The target is a nuclear transport factor 2 family protein from Streptococcus.

Target sequence: MDTRTLAESYFTAVNRGGWEDFVAENFDYGMCDSQEIRRGRDVYLQGAGQFYALSQHLEVKKLLVDGREVVALNRYRLQSPQGNQLELDVAEFLKFDESDKLIASNIYFDTHRFQEFMQGK

Starting antibody Fv, with its heavy chain (HC) and light chain (LC) each numbered sequentially: VH: QVQLVQSGAEVKKPGSSVKVSCKASGYTYDNVLFSWVRQAPGQGLEYLGIILLKDLSANYNEKFKGRVTITADKSTSTAYMELSSLRSEDTAVYYCARHPLVSSSDSDDSFVWGQGTMVTVSS VL: DVVMTQSPLSLPVTLGQPASISCRSSQSLDSDFFNTLLYWFQQRPGQSPRRLIYEVSNRFSGVPDRFSGSGSGTDFTLKISRVEAEDVGVYYCMQLLYYNLTFGQGTKLEIK

Folding the sequences together gives this model.
Amino acid sequence: MDTRTLAESYFTAVNRGGWEDFVAENFDYGMCDSQEIRRGRDVYLQGAGQFYALSQHLEVKKLLVDGREVVALNRYRLQSPQGNQLELDVAEFLKFDESDKLIASNIYFDTHRFQEFMQGK
Amino acid sequence: QVQLVQSGAEVKKPGSSVKVSCKASGYTYDNVLFSWVRQAPGQGLEYLGIILLKDLSANYNEKFKGRVTITADKSTSTAYMELSSLRSEDTAVYYCARHPLVSSSDSDDSFVWGQGTMVTVSS
Amino acid sequence: DVVMTQSPLSLPVTLGQPASISCRSSQSLDSDFFNTLLYWFQQRPGQSPRRLIYEVSNRFSGVPDRFSGSGSGTDFTLKISRVEAEDVGVYYCMQLLYYNLTFGQGTKLEIK
């Protein structure tokens, strides 16, 4: 599968369900200013799964492809368990392997806005 | 406040199957997980599997994969666990639990146990 | 899978004295933006598990303030400041990942 179609399929699965099947066993997960790269499929499923649980809808605003690497600017419509709402833009740097599995994700977003949203402010 | 009510106790023969239900009452939304856990007499708690109500995707403890099937009905907020090819060592209390993936600041909806369902497997 | 290891497995305590139970995970449970999904449950003899602590250190409604939880990374602790007779039972820690959860072996608390 070409990389653009693969990335679009991944983000469709984020909205519809089934995104977990794209994730490889070996996985590098990073975010924002974090100094640590977290490793492993279960670590990514935990972090991404918690974030996606807040999402009512993901819109891909822009998608750039270079080989097996993708940069997506995604707009998420988020709702907290308390009912607070936020539209949040997330830059997502993804990498796919030769088996069409996701093996890396680095994400960047406004952490202050997200933290206020999670705290109910 | 969410409450979970499970189906009643079952007595089963080896080789048969059992299906236990777990109905959530109170206000609910579909971005929640239902987990199944069992406890054999005198033993600790053992995880069986989990289902996300939003998309009905399930995941299983490898030990039970192939014998356990977890399903749910979104319209009734009810989860089901079916265990097949029963053996005497499957005699246990089976619990469901409901929990969100992301905690709220309100403690009452962060994890809720069902009352348990005794399943006895005997010849 | 994340392995949860409790110690001690048996904890005799004099009434009115403090108690401490350790829970260690085989990998870090830390998260940058979400609370650590580490839970404590109490199971009194013959009863279903009762909720005590969610997300490391938060008491569920109705849990007395003599119960407290702490920890981060791989090391977590449940403390009871003054043990009462009603505290007899088995205590479990549990971690919750998106697609599975695992329990410690349990710690049996008894009044000696």

All structures and effects described here were computed rather than measured, so read them as unverified predictions.

## HC Ser104 to Thr

Changing HC Ser104 to Thr seemed not to matter for predicted binding. This CDR-H3 serine rested against target Pro81, and threonine did the same, its extra methyl group finding no new partner. LC Tyr98 picked up some packing on target Gln46, but the starting design remained the current lead.

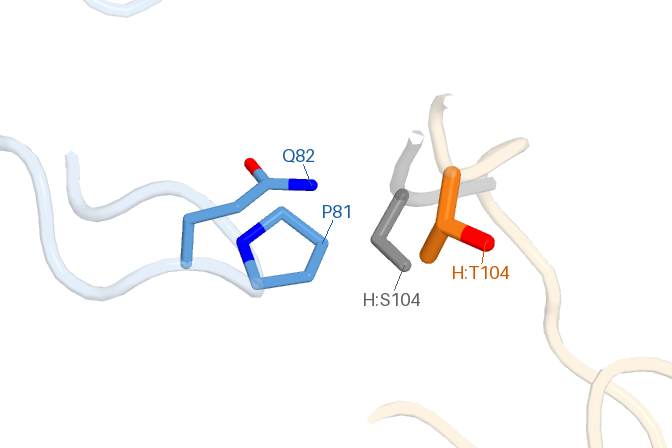
HC Ser104 to Thr beside target Pro81 and Gln82, with the old side chain in gray, the new one in orange and target residues in blue. Here and below, any dashes link polar atoms that lie close in one sampled model; the text follows the consensus of the predictions, so the two can differ.

## HC Asn31 to Gly

With HC Asn31 changed to Gly, modelled target engagement was comparable to the current lead. The CDR-H1 asparagine had packed against target Ala53 and hydrogen-bonded to its backbone, whereas glycine made no lasting contact. LC Phe34 also lost its packing on target Phe51, as did LC Tyr98 on target Glu20. These contacts were apparently dispensable, though the mutation was not kept.

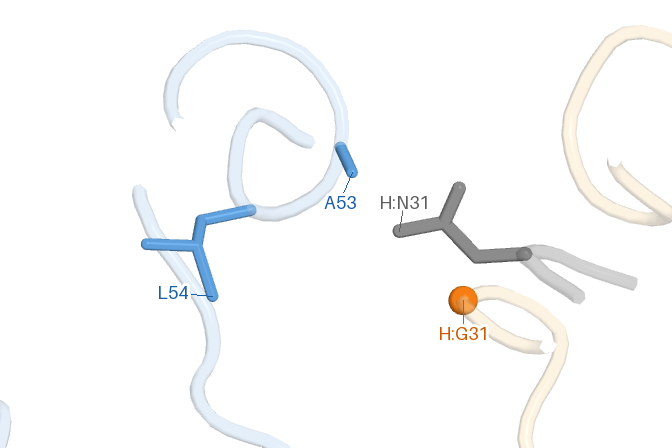
HC Asn31 to Gly, with target Ala53 and Leu54.

## HC Asn31 to Phe

For binding to the target, HC Asn31 to Phe was predicted to be neutral. The ring traded the hydrogen bond for broader packing across target Ala53, Leu54 and Gln56, and the same two LC contacts disappeared as with glycine. Since neither removing nor enlarging the side chain made a clear difference, this position looked permissive. Asparagine stayed.

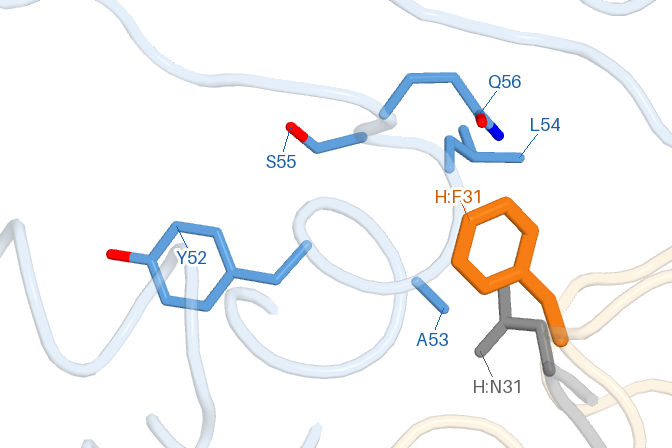
HC Asn31 to Phe, alongside the target stretch from Tyr52 to Gln56.

## HC Ser103 to Asn

HC Ser103 to Asn appeared to make no difference to computed binding. Either side chain at this CDR-H3 position only grazed target Pro81. Elsewhere, LC Phe34 came away from target Phe114, and LC Tyr98 lost both its hydrogen bond and its packing with target Glu20, at no evident cost. The mutant was set aside.

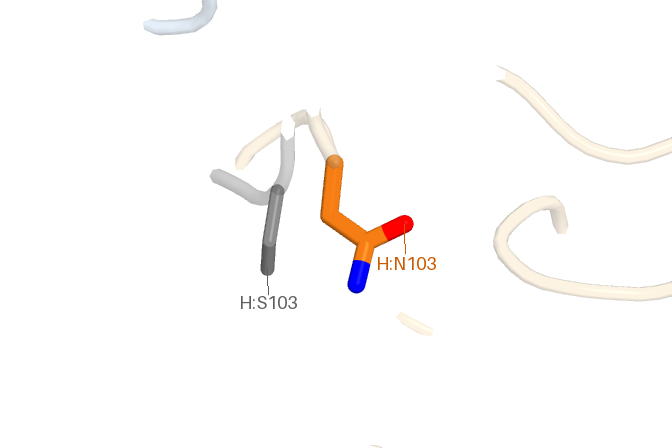
HC Ser103 to Asn, with no target residue near enough to be drawn.

## LC Leu29 to Phe

Mutating LC Leu29 to Phe greatly improved predicted target engagement relative to the current lead. The CDR-L1 leucine had no stable contact with the target, but phenylalanine lay against target Asp42, Val43 and Gln46, which sit together on one side of a helix. LC Tyr98 also gained a hydrogen bond to target Trp19, while LC Asp32 lost its packing on target Met31.

The likely explanation is that the longer, flat side chain reached a surface that leucine had left uncovered. Even polar residues such as aspartate and glutamine have methylene groups on which a ring can rest. This mutant became the current lead.

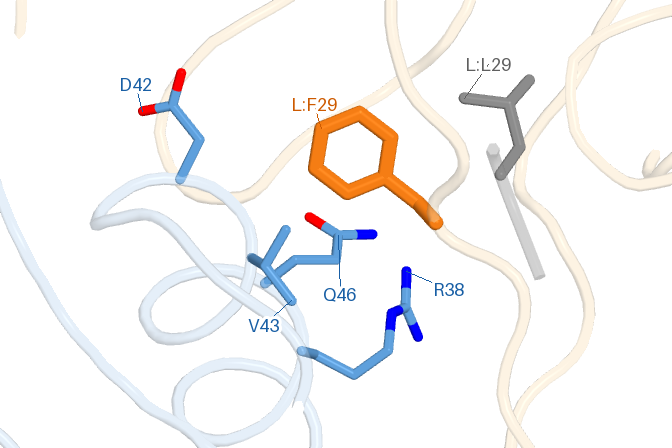
LC Leu29 to Phe, with target Arg38, Asp42, Val43 and Gln46.

## HC Ser105 to Thr

HC Ser105 to Thr was neutral for modelled binding. In CDR-H3, the serine had just brushed target Gln82, and threonine made fuller contact with it. One methyl group against a polar loop residue probably buried too little surface to count, and the mutation was not carried forward.

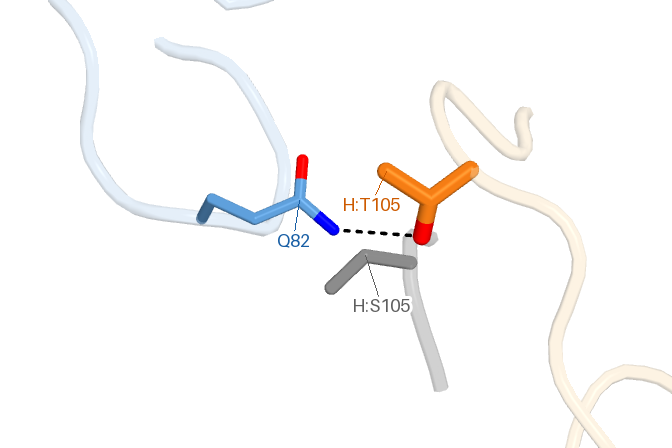
HC Ser105 to Thr, next to target Gln82.

## HC Tyr29 to Phe and LC Tyr99 to Lys

Made together, HC Tyr29 to Phe and LC Tyr99 to Lys seemed to help predicted binding. In CDR-H1, the tyrosine had made glancing contact with target Pro81, and phenylalanine had no consistent partner. In CDR-L3, LC Tyr99 had leaned on target Glu20, and lysine replaced that packing with a salt bridge.

The charge pair is the more plausible source of the gain, since an ammonium group complements a carboxylate. However, neither mutation was tested alone, so the credit cannot be assigned. Both went into the current lead.

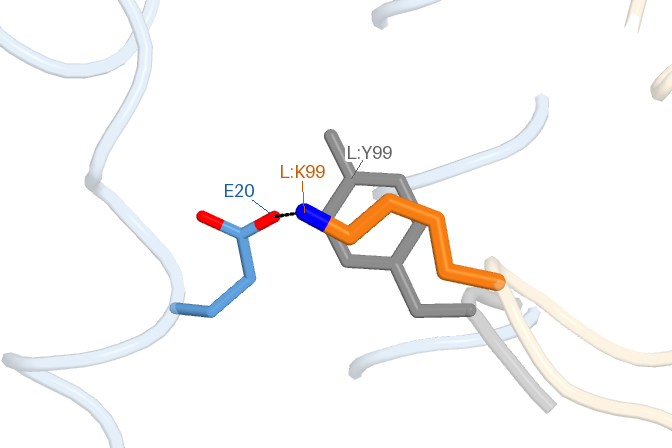
LC Tyr99 to Lys, with target Glu20.

## HC Ser104 to Thr in the new background

When HC Ser104 to Thr came up again, computed target engagement was on a par with the current lead. Serine by now only skimmed target Pro81, Gln82 and Met118, and threonine held no contact at all. Matching results in two backgrounds suggested that little depended on this residue, and serine was retained.

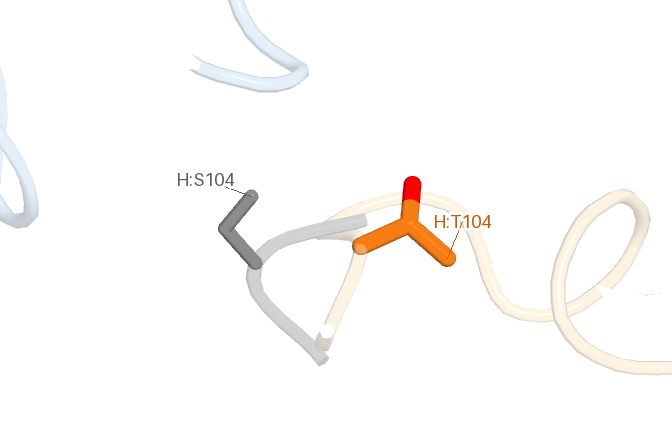
HC Ser104 to Thr, with the old binder overlaid on the new pose and no target residue close enough to draw.

## LC Asp30 to Glu

For target binding, LC Asp30 to Glu was computed to be neutral. This CDR-L1 residue hydrogen-bonded to target Arg38 through its own backbone both before and after the change, which may be why a longer side chain of the same charge added nothing. The backbone of LC Ser28 gained a bond to the same arginine, but the current lead stood.

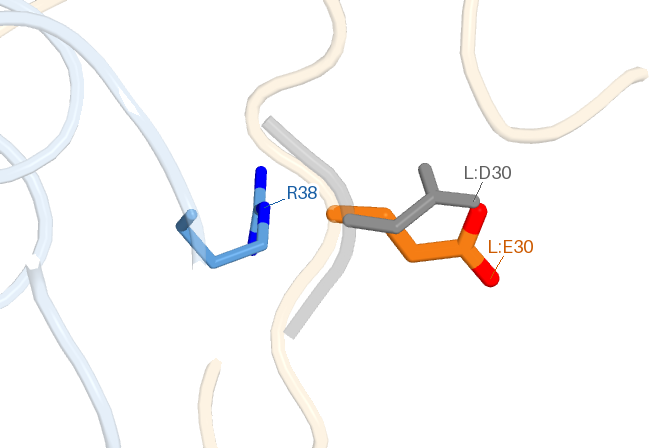
LC Asp30 to Glu, near target Arg38.

## LC Tyr98 to Gln

LC Tyr98 to Gln seemed to hurt predicted binding. The CDR-L3 tyrosine had hydrogen-bonded to target Trp19 and Glu20 while packing against both, as well as against target Leu45 and Gly49. Glutamine kept the bond from its own backbone to target Gln46 and sat against target Leu45, Gln46 and Gly49, but it no longer reached Trp19 or Glu20. The backbone bond from HC Leu101 to target Gln50 went too.

Tyrosine probably suited this spot because its rigid ring and hydroxyl could span two helical segments of the target. The Glu20 contacts had vanished without penalty in the HC Ser103 to Asn mutant, which points to target Trp19, or to the combined losses, as the cause. Tyrosine was kept.

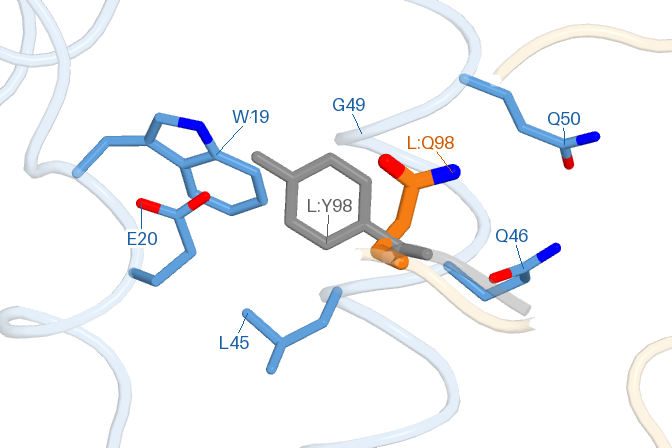
LC Tyr98 to Gln, among target Trp19, Glu20, Leu45, Gln46, Gly49 and Gln50.

## LC Ser31 to Asn

LC Ser31 to Asn left expected target engagement similar to that of the current lead. The CDR-L1 serine lightly touched target Arg38, and asparagine added equally faint contacts with target Met31 and Gly47. HC Ser104 settled against target Gln82, while LC Tyr98 lost its hydrogen bond to target Glu20, another hint that this bond alone was not essential. The mutation was dropped.

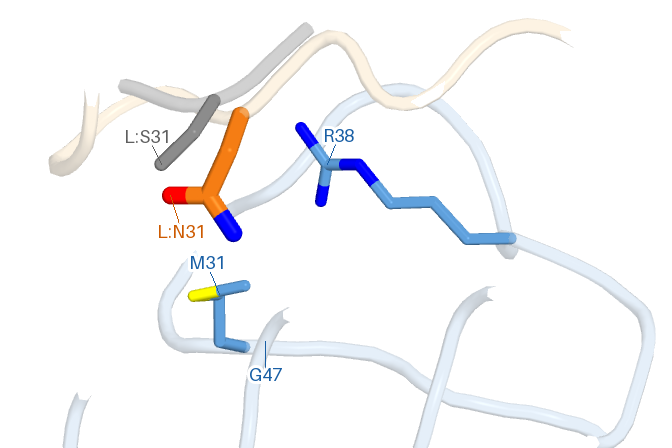
LC Ser31 to Asn, with target Met31, Arg38 and Gly47.

## HC Asp109 to Tyr

As far as predicted binding went, HC Asp109 to Tyr was neutral. Neither residue at this CDR-H3 position kept up any contact with the target, so the added ring presumably had nothing to bury itself against. Aspartate remained in the current lead.

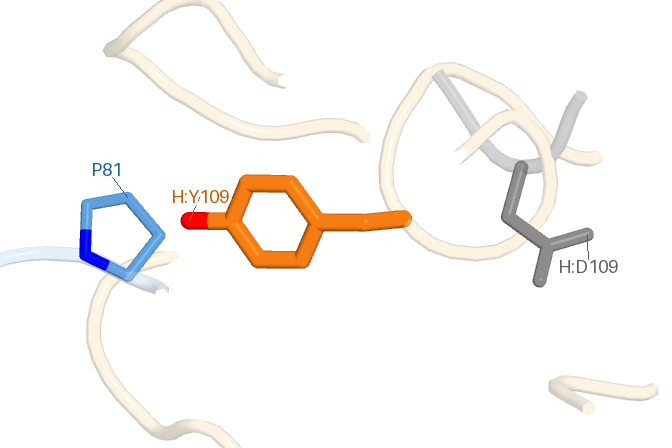
HC Asp109 to Tyr, shown with target Pro81.

## HC Leu101 to His

HC Leu101 to His did not seem to affect modelled binding. The CDR-H3 leucine had rested on target Ala53 and bonded through its backbone to target Gln50. Histidine instead hydrogen-bonded to the backbone of target Gln46 and lay against target Gly49 and Gln50. The backbone of LC Leu96 gained a bond to target Gln46, and HC Val102 lost its packing on target Gln50. It looked like an even exchange, and leucine stayed.

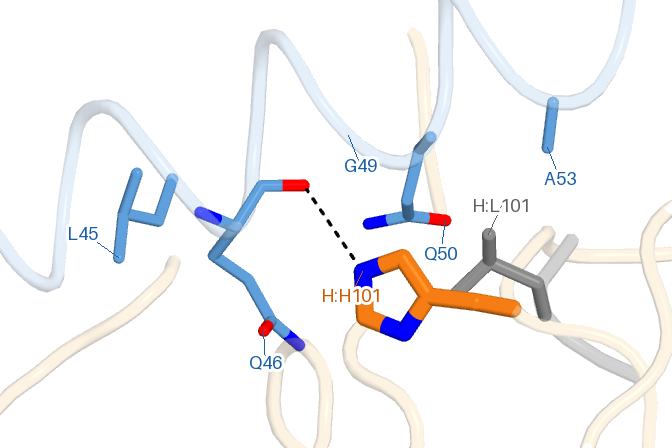
HC Leu101 to His, facing target Leu45, Gln46, Gly49, Gln50 and Ala53.

## HC Asp55 to Tyr

With HC Asp55 changed to Tyr, predicted target engagement improved over the current lead. The CDR-H2 aspartate had only marginal contact with target Gly17. Tyrosine packed against target Val14, Arg16, Gly17 and Trp19 and hydrogen-bonded to the backbone of Val14.

The gain probably came from the ring covering a new patch while the hydroxyl found a main-chain partner. Removing a negative charge may also have helped, as the aspartate had been close to target Glu20 in the starting design. This mutant took over as the current lead.

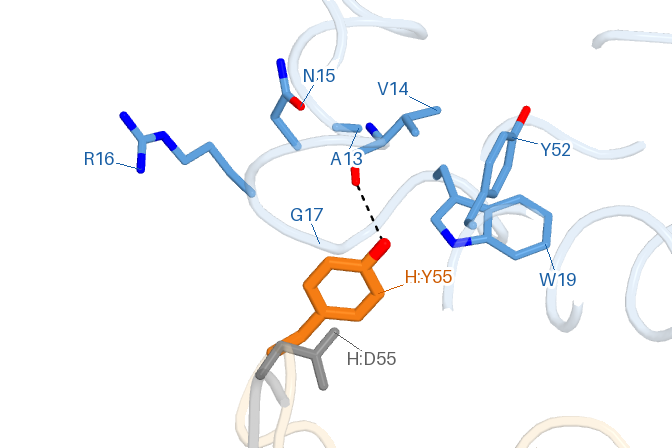
HC Asp55 to Tyr, with target residues including Val14, Arg16, Gly17 and Trp19.

## HC Pro100 to Leu

For binding to the target, HC Pro100 to Leu came out neutral in the prediction. The CDR-H3 proline had no regular target contact, whereas leucine reached target Pro81, and HC Phe29 gained packing on target Ser80 and Pro81. The contacts do not explain why this brought no benefit. The mutation was not adopted.

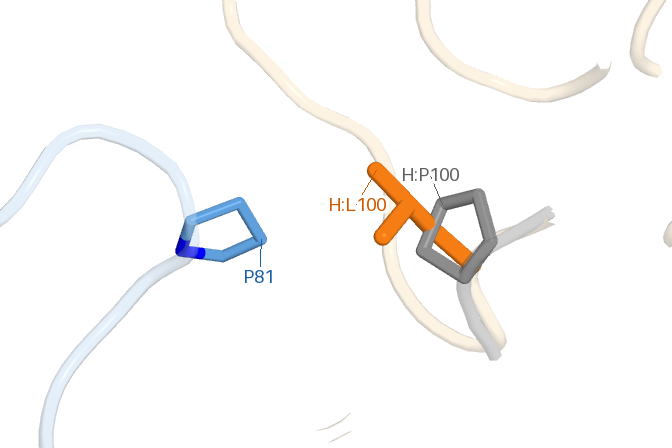
HC Pro100 to Leu, beside target Pro81.

## LC Asp30 to Glu in the new background

On a second try, LC Asp30 to Glu again seemed not to matter for computed binding. Here aspartate scarcely met target Arg38, while glutamate bonded to it through the binder's backbone. Aspartate had made that same bond earlier, so it probably owed little to side-chain length. The current lead was unchanged.

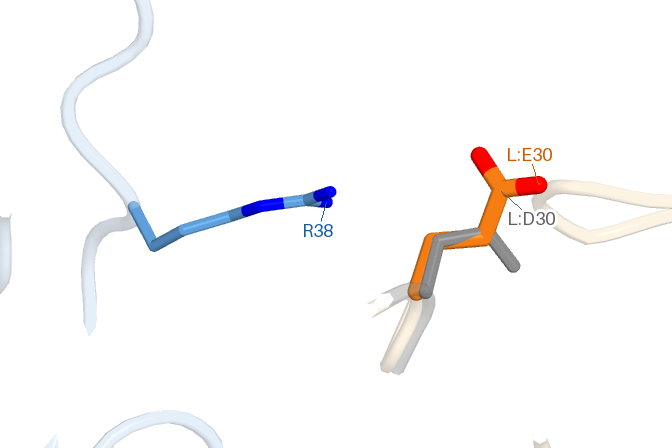
LC Asp30 to Glu, shown with target Arg38.

## What the predictions favor

The best design carried LC Leu29 to Phe, HC Tyr29 to Phe, LC Tyr99 to Lys and HC Asp55 to Tyr. It was predicted to bind far better than the starting design, and its interface was modelled with confidence.

Final sequence: VH: QVQLVQSGAEVKKPGSSVKVSCKASGYTFDNVLFSWVRQAPGQGLEYLGIILLKYLSANYNEKFKGRVTITADKSTSTAYMELSSLRSEDTAVYYCARHPLVSSSDSDDSFVWGQGTMVTVSS VL: DVVMTQSPLSLPVTLGQPASISCRSSQSFDSDFFNTLLYWFQQRPGQSPRRLIYEVSNRFSGVPDRFSGSGSGTDFTLKISRVEAEDVGVYYCMQLLYKNLTFGQGTKLEIK

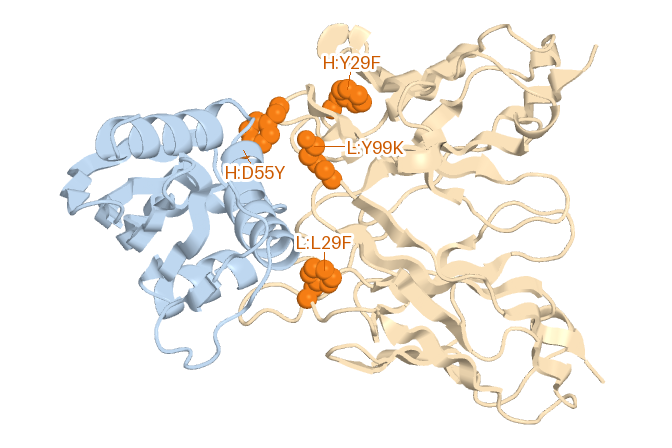
The whole final complex, with the target in pale blue, the binder in pale orange and the side chains that differ from the start as orange spheres.

The predictions favor aromatic side chains where they can reach the target's helices: phenylalanine at LC 29 against target Asp42, Val43 and Gln46, tyrosine at HC 55 between target Val14 and Trp19, and tyrosine at LC 98 spanning target Trp19 and Leu45. Lysine at LC 99 appears to suit target Glu20, although it was only tested alongside HC Tyr29 to Phe.

Much of the remaining interface is hydrophobic. LC Phe33 and Phe34 covered a target patch including Met31, Phe51, Phe109, Phe114 and Met118, and HC Val102 sat on target Gln50, Leu54 and Pro81. These binder residues were never mutated, so the case for keeping them rests on their contacts.

The change to avoid is swapping LC Tyr98 for a smaller polar residue such as glutamine. Little is expected from varying HC 31, making conservative swaps near target Arg38, or adding CDR-H3 contact with the target loop at Pro81 and Gln82.